# Side-chain changes in a minibinder for an archaeal PemK/MazF toxin

The site considered here poses a mixed chemical problem. Prolines, leucines and other nonpolar residues lie alongside an arginine, histidines and exposed backbone groups, spread over strands, loops and a short helical segment. A binder has to fit this uneven surface and compensate any polar groups it shields from water.

The target is a type II toxin-antitoxin system PemK/MazF family toxin from a Euryarchaeota archaeon, and the binder is a 76-residue, three-helix protein. All structures and binding outcomes below come from computation, and none has been measured.

Target sequence: MPLRPGSLITIPFPFTDLTAVKRRPALILIVQGEDLVVCGVTSKVSRRRDAVPLDHRGMAEGRLPAQSEVRPLKLFTIHRALIHTRVGRVSDNTFRRVVALLISSLRRGQGSGRSN

Starting binder: SREEYKRKLKKMKKHIEKLEKEVKKKGATKELLEKLEDAYYAALMYIHLYGDDEEDYKLFRKLAKKAAEVSKKLEQ

Computed backbone of the complex, before any changes:
Amino acid sequence: MPLRPGSLITIPFPFTDLTAVKRRPALILIVQGEDLVVCGVTSKVSRRRDAVPLDHRGMAEGRLPAQSEVRPLKLFTIHRALIHTRVGRVSDNTFRRVVALLISSLRRGQGSGRSN
Amino acid sequence: SREEYKRKLKKMKKHIEKLEKEVKKKGATKELLEKLEDAYYAALMYIHLYGDDEEDYKLFRKLAKKAAEVSKKLEQ
């Protein structure tokens, strides 16, 4: 499964003891060489204005374990070697909604997206 | 701090070394490989977040290769 914008992956985050990890889903927004710009995905659905719902209908490939939401403003960059697993790919429609929310939030300088 | 970073990284490296020795001694069981995989990825993320010199980047690359090898074994 190729790494490209719209790919859904898991990223390892160490616990405080630094010997175990928890794995959290993330959505790839940009691929730039060895670096990936990603945003957070969570199953703790809040229905926030700055979040995009993600369920099985929003997946083009792969499976979600639970109904989730994408949080476009929870941005970070990782090295591609940090990808633990490749979960799948979101639909083009879901990806476009994520990008639109991110762009509108950046233009306003605020987290209240239009998708509300 | 840089000092706290180096201290914690040293502890993570010692934990990895202990697990690697255990794998050599007892064999590559699924449980031991999973612990080793977690230890590798914990160190990789820590270096990614807080590392900043050539030694850190060399270690990152070395651990990334080892993590990929363990993950491949776990897929079998």

Initially, the binder's first helix lays Lys8 and Met12 against target Leu18, and His15 against target Thr19. On the second helix, Glu37 and Asp38 form salt bridges with target Arg23, while Tyr41, Met45 and His48 cover a patch that includes target Pro12, Pro14, Ile78 and Leu82. Phe60, on the third helix, meets target His79, Ala81 and Leu82. Each step alters the template, meaning the best design so far.

## Step 1: His15Asn/Asp38Phe/Tyr41Met

If His15Asn/Asp38Phe/Tyr41Met is introduced, the predicted verdict for binding is severe impairment. The variant cannot be placed reliably on the target, so its contacts are unknown. Phe38 cannot reproduce the salt bridge to target Arg23, and Met41 removes the ring that lay against target Pro12 and His84. Either could matter, as could the change opposite target Thr19.

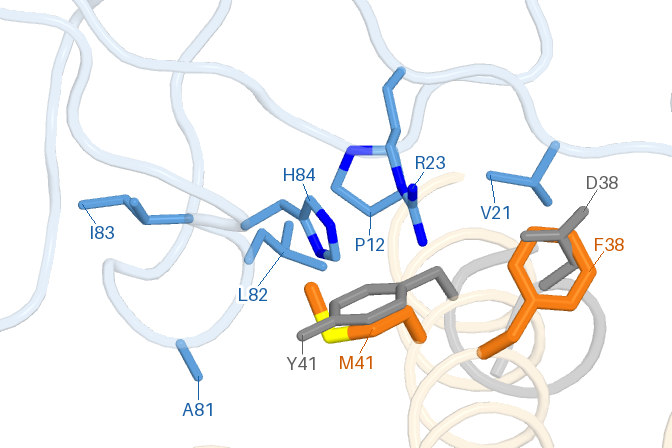
Tyr41Met and Asp38Phe near target Pro12, Val21, Arg23 and His84, with old side chains in gray, new ones in orange and target residues in blue. Dashes in these pictures mark polar contacts in a single prediction; the text counts only contacts that most of the models share.

## Step 2: Glu37Asp/Leu44Ala/Met45Leu

The Glu37Asp/Leu44Ala/Met45Leu variant is assessed against the template, and its predicted binding is worse. Asp37 still pairs with target Arg23 but loses the hydrogen bond to target His84. Ala44, like the leucine, only grazes target Leu82. Leu45 gains target Pro12 but gives up Leu82, suggesting that a branched side chain lacks methionine's reach across the patch.

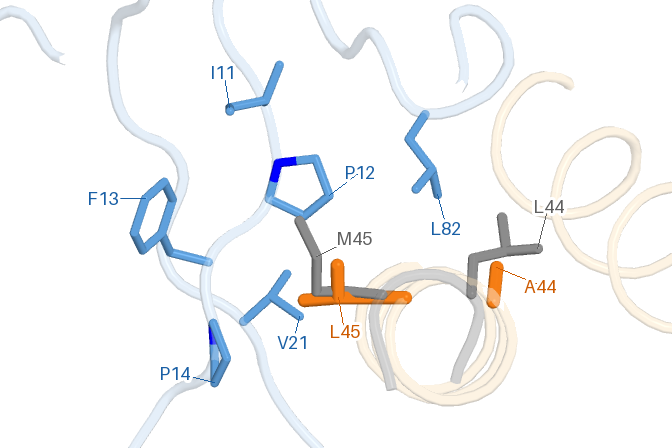
Met45Leu and Leu44Ala beside target Pro12, Phe13, Pro14 and Leu82.

## Step 3: Lys25Glu/His48Asn/Lys72Arg

The likely effect of Lys25Glu/His48Asn/Lys72Arg is that binding gets stronger. Asn48 keeps histidine's hydrogen bond to the backbone of target Thr77 and adds one to that of His79. An amide offers both a donor and an acceptor, which suits an exposed strand edge. Met45 also gains target Pro12, although Glu37 and Tyr41 leave target His84.

Positions 25 and 72 make no lasting contact with the target, so Asn48 is the plausible cause, though it is not tested alone. All three changes enter the template.

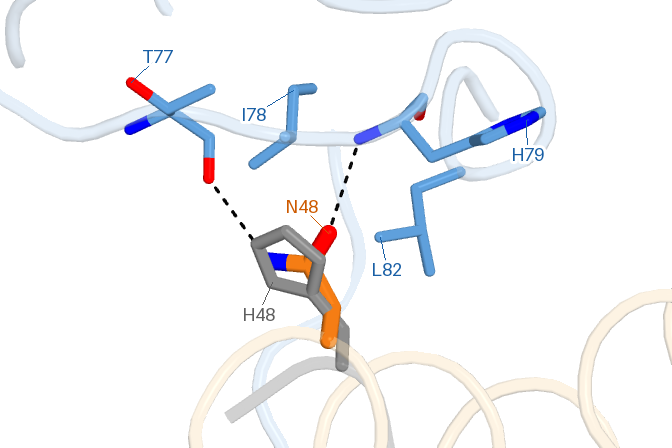
His48Asn with target Thr77, Ile78, His79 and Leu82.

## Step 4: Met12Ala

Met12Ala, compared with the template, is predicted to enhance affinity for the target. Alanine still touches target Leu18, which now also meets binder Ala42 and Tyr46. Binder Lys8 gains a hydrogen bond to the backbone of target Thr16, while Asp38 slips off target Val21. The smaller side chain apparently lets the target loop settle between the first two helices. Ala12 is carried forward.

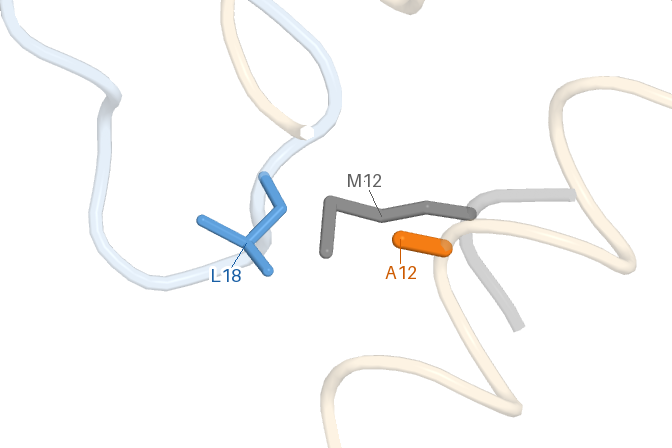
Met12Ala next to target Leu18.

## Step 5: Lys8His/Asp38Trp/Asn48Ile

With Lys8His/Asp38Trp/Asn48Ile, the computed verdict for binding is a large impairment. No dependable bound arrangement emerges. Isoleucine's side chain cannot hydrogen-bond to the backbone of target Thr77 and His79, tryptophan has no charge to offer target Arg23, and histidine may be too short to reach target Thr16. Their separate effects cannot be resolved.

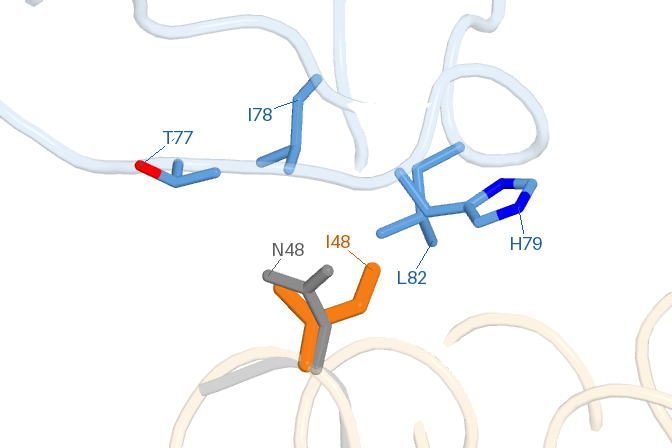
Asn48Ile, laid onto the earlier design's pose, with target Thr77, Ile78, His79 and Leu82.

## Step 6: Ala42Tyr

Set against the template, the Ala42Tyr variant is predicted to bind far worse. This second-helix position faces target Pro14 and Leu18, and tyrosine keeps both while adding target Asp17. However, binder Lys8 and Ala12 lose Leu18, and Lys8 loses its hydrogen bond to target Thr16. The ring probably crowds the loop away from the first helix.

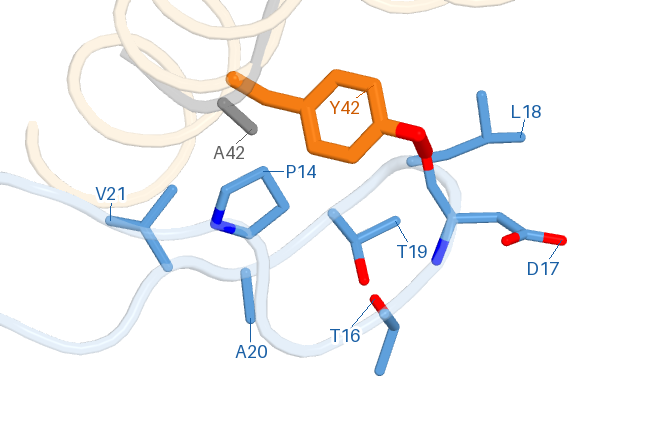
Ala42Tyr beside target Pro14, Asp17 and Leu18.

## Step 7: Lys13Glu/Leu44Met/Lys73Met

The expected effect of Lys13Glu/Leu44Met/Lys73Met is stronger binding. Leu44 only skimmed target Leu82, whereas Met44 rests against both Ala81 and Leu82, and binder Tyr41 also gains Leu82. A longer, flexible nonpolar chain seems to bridge the gap to this helical segment. Positions 13 and 73 stay off the target, but indirect contributions cannot be excluded. All three changes join the template.

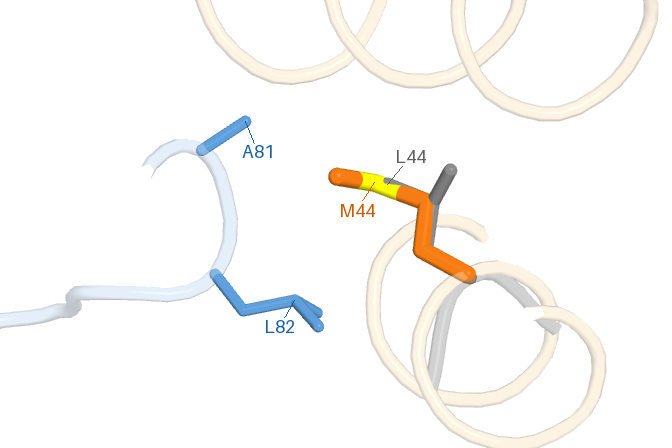
Leu44Met against target Ala81 and Leu82.

## Step 8: Lys8Thr/Met45Asn/Phe60Thr

Relative to the template, Lys8Thr/Met45Asn/Phe60Thr is predicted to reduce affinity sharply. The position of the binder becomes uncertain. Met45 had covered target Pro12, Pro14, Ile78 and Leu82, a nonpolar surface that would poorly satisfy an amide. The threonines also shorten the side chains facing the target's Leu18 loop and its His79 to Leu82 stretch.

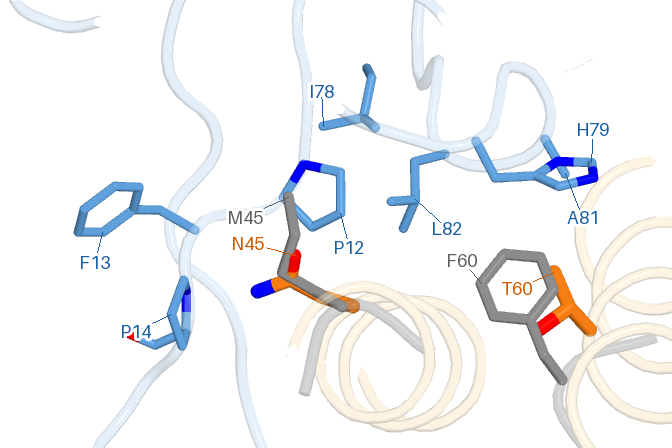
Met45Asn and Phe60Thr with target Pro12, Pro14, Ile78, His79 and Leu82.

## Step 9: Lys8Val/Glu37Asp/Phe60Glu

If Lys8Val/Glu37Asp/Phe60Glu is introduced, the modelled verdict is a major impairment of binding. The complex is too uncertain for contacts to be read. Glu60 would put a charge beside nonpolar target Ala81 and Leu82, and valine lacks lysine's hydrogen-bonding tip. Asp37 preserved its salt bridge in step 2, making it a less obvious suspect.

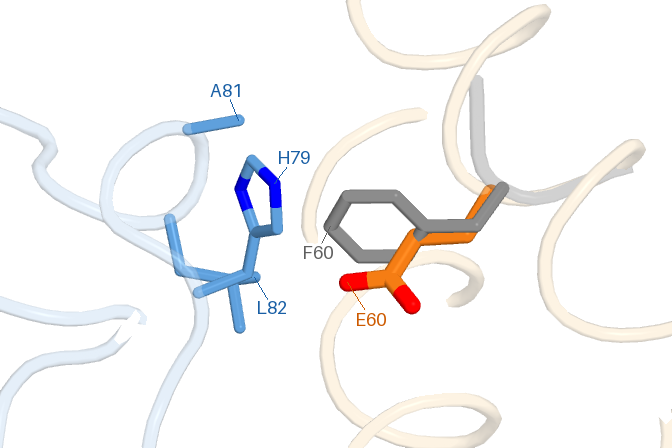
Phe60Glu near target His79, Ala81 and Leu82.

## Step 10: Lys35Glu/Met45Ala/Ala64Asn

The Lys35Glu/Met45Ala/Ala64Asn variant is compared with the template, and its computed binding is much worse. Ala45 retains target Pro12 and Pro14 but no longer reaches Ile78 or Leu82, and binder Tyr41 loses Pro12 and Leu82. Positions 35 and 64 remain marginal contacts of target Thr19 and Ala81, respectively. An underfilled nonpolar core is the likeliest explanation.

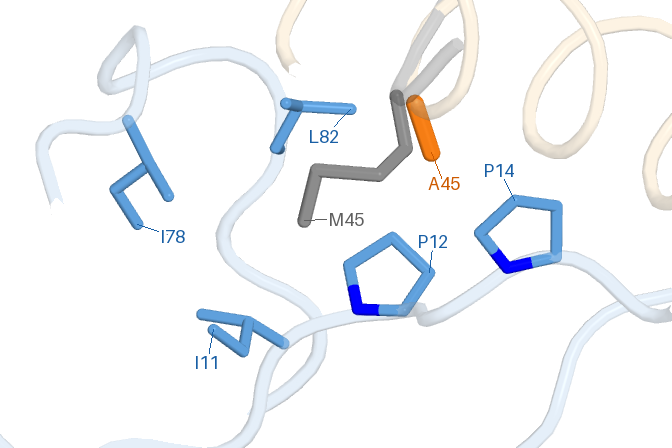
Met45Ala facing target Pro12, Pro14, Ile78 and Leu82.

## Step 11: Ala12Gly/Glu37Leu/Asn48His

The likely effect of Ala12Gly/Glu37Leu/Asn48His is that binding gets much weaker. Gly12 scarcely meets target Leu18, Leu37 abandons the salt bridge to target Arg23, and His48 drops the hydrogen bond to the backbone of target His79. Position 12 may need to be small yet still supply a methyl group, although the other losses confound that reading.

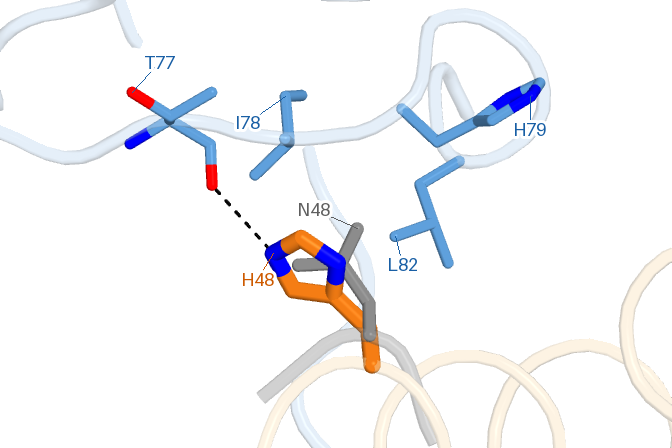
Asn48His beside target Thr77, Ile78, His79 and Leu82.

## Step 12: Lys8His/Glu37Ile/Phe60Leu

Lys8His/Glu37Ile/Phe60Leu, compared with the template, is predicted to reduce affinity greatly. His8 loses target Thr16 and only brushes Leu18, while Ile37 forfeits the pairing with target Arg23. Leu60 keeps target His79 but falls short of Ala81 and Leu82, so nonpolar character alone does not appear to reproduce the ring's coverage.

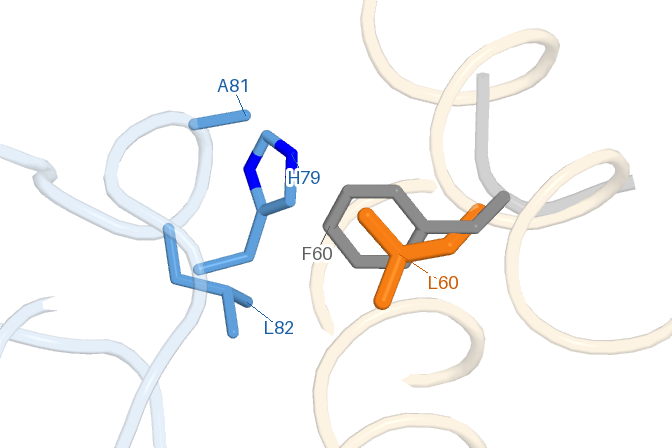
Phe60Leu with target His79, Ala81 and Leu82.

## Step 13: Phe60Ser

If Phe60Ser is introduced, the predicted verdict for binding is impairment. Serine loses all the contacts that phenylalanine made with target His79, Ala81 and Leu82, and binder Tyr41 also releases Leu82. This single change supports a role for a large nonpolar side chain here. The predicted loss is milder than in steps 8, 9 and 12, where other interface positions change too.

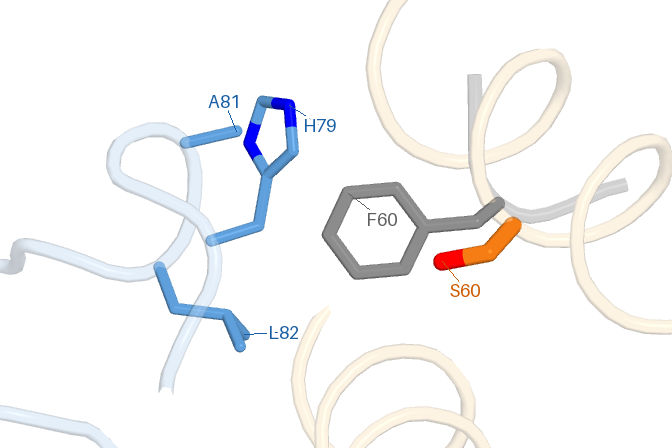
Phe60Ser opposite target His79, Ala81 and Leu82.

## Step 14: Lys18Arg/Tyr41Leu/Asn48His

Weighed against the template, the Lys18Arg/Tyr41Leu/Asn48His variant has worse predicted binding. Binder position 18 stays clear of the target. Leu41 keeps target Pro12 but trades Leu82 for His84, and His48 again lacks the hydrogen bond to target His79. Both reduced coverage and poorer backbone pairing may contribute.

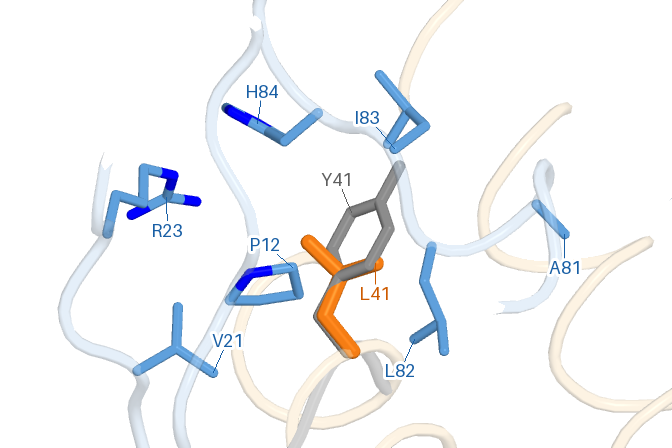
Tyr41Leu among target Pro12, Leu82 and His84.

## Step 15: Asp38Glu/Met45Gly/Tyr46His

The expected effect of Asp38Glu/Met45Gly/Tyr46His is far weaker binding. Glu38 preserves the salt bridge to target Arg23 and adds Ala20, and His46 still touches target Leu18. Gly45, however, retains only glancing contact with target Pro14 and Leu82. It probably leaves a cavity, and glycine also tends to destabilize helices.

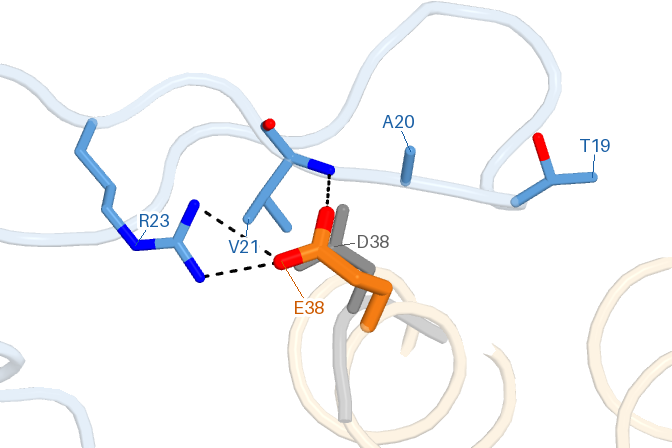
Asp38Glu near target Ala20, Val21 and Arg23.

## Step 16: Lys8Trp

Relative to the template, Lys8Trp is predicted to reduce affinity substantially. Tryptophan touches target Pro14 and Leu18 but loses the backbone hydrogen bond to Thr16, while binder Ala42 and Tyr46 lose Leu18. Lysine probably suits this position because its slender chain can lie along the loop and end in a donor. None of its replacements is seen to do both.

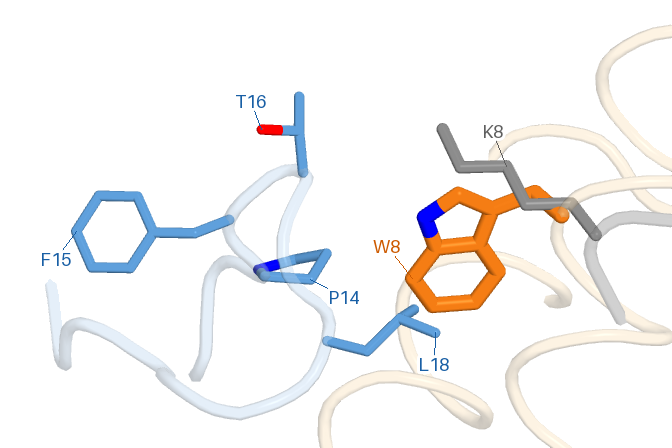
Lys8Trp beside target Pro14, Thr16 and Leu18.

## Step 17: Ala28Ile/Met44Leu/Asn48His

With Ala28Ile/Met44Leu/Asn48His, the computed verdict for binding is a large impairment. Ile28 sits in a binder loop without lasting target contact. The other changes restore starting residues: Leu44 withdraws from target Ala81 and only skims Leu82, and His48 gives up the hydrogen bond to target His79. This fits the interpretation of steps 3 and 7 without isolating either position.

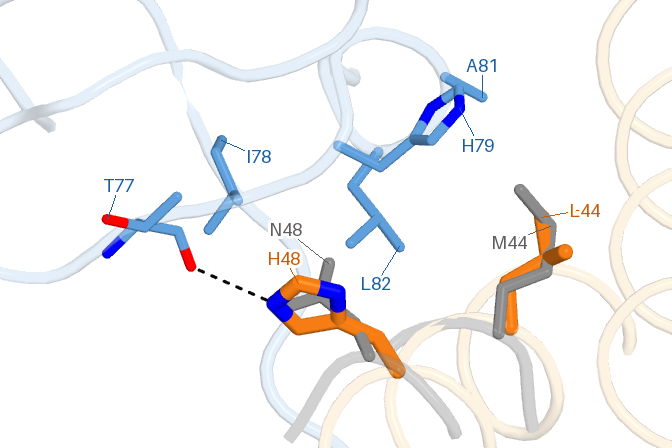
Asn48His and Met44Leu with target Thr77, His79, Ala81 and Leu82.

## The resulting design

The best design is the template from step 7, carrying Met12Ala/Lys13Glu/Lys25Glu/Leu44Met/His48Asn/Lys72Arg/Lys73Met. It is predicted to bind far better than the starting binder, and its interface is modelled with confidence.

Final binder: SREEYKRKLKKAEKHIEKLEKEVKEKGATKELLEKLEDAYYAAMMYINLYGDDEEDYKLFRKLAKKAAEVSRMLEQ

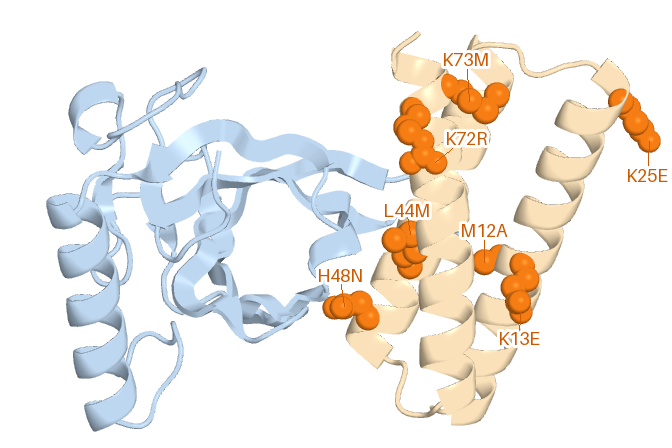
The whole final complex, with the target in pale blue, the binder in pale orange and side chains that differ from the start as orange spheres.

## What the predictions favor at this site

Around target Leu18, the predictions favor space: alanine at binder positions 12 and 42, with Tyr46 alongside and Lys8 reaching the backbone of target Thr16. Single changes support this directly and argue against bulk at 12 or 42 and tryptophan at 8.

Across target Pro12, Pro14, Ile78, Ala81 and Leu82, they favor broad nonpolar coverage from flexible methionines at 44 and 45 and aromatic rings at 41 and 60. Variants with shorter, branched or polar replacements fare worse, although only position 60 is tested alone.

The polar groups appear to need matched partners: asparagine at 48 for the backbone of target Thr77 and His79, and acidic side chains at 37 and 38 for target Arg23. This evidence comes from combined changes, but every variant with a hydrophobic replacement at those positions has much weaker predicted binding.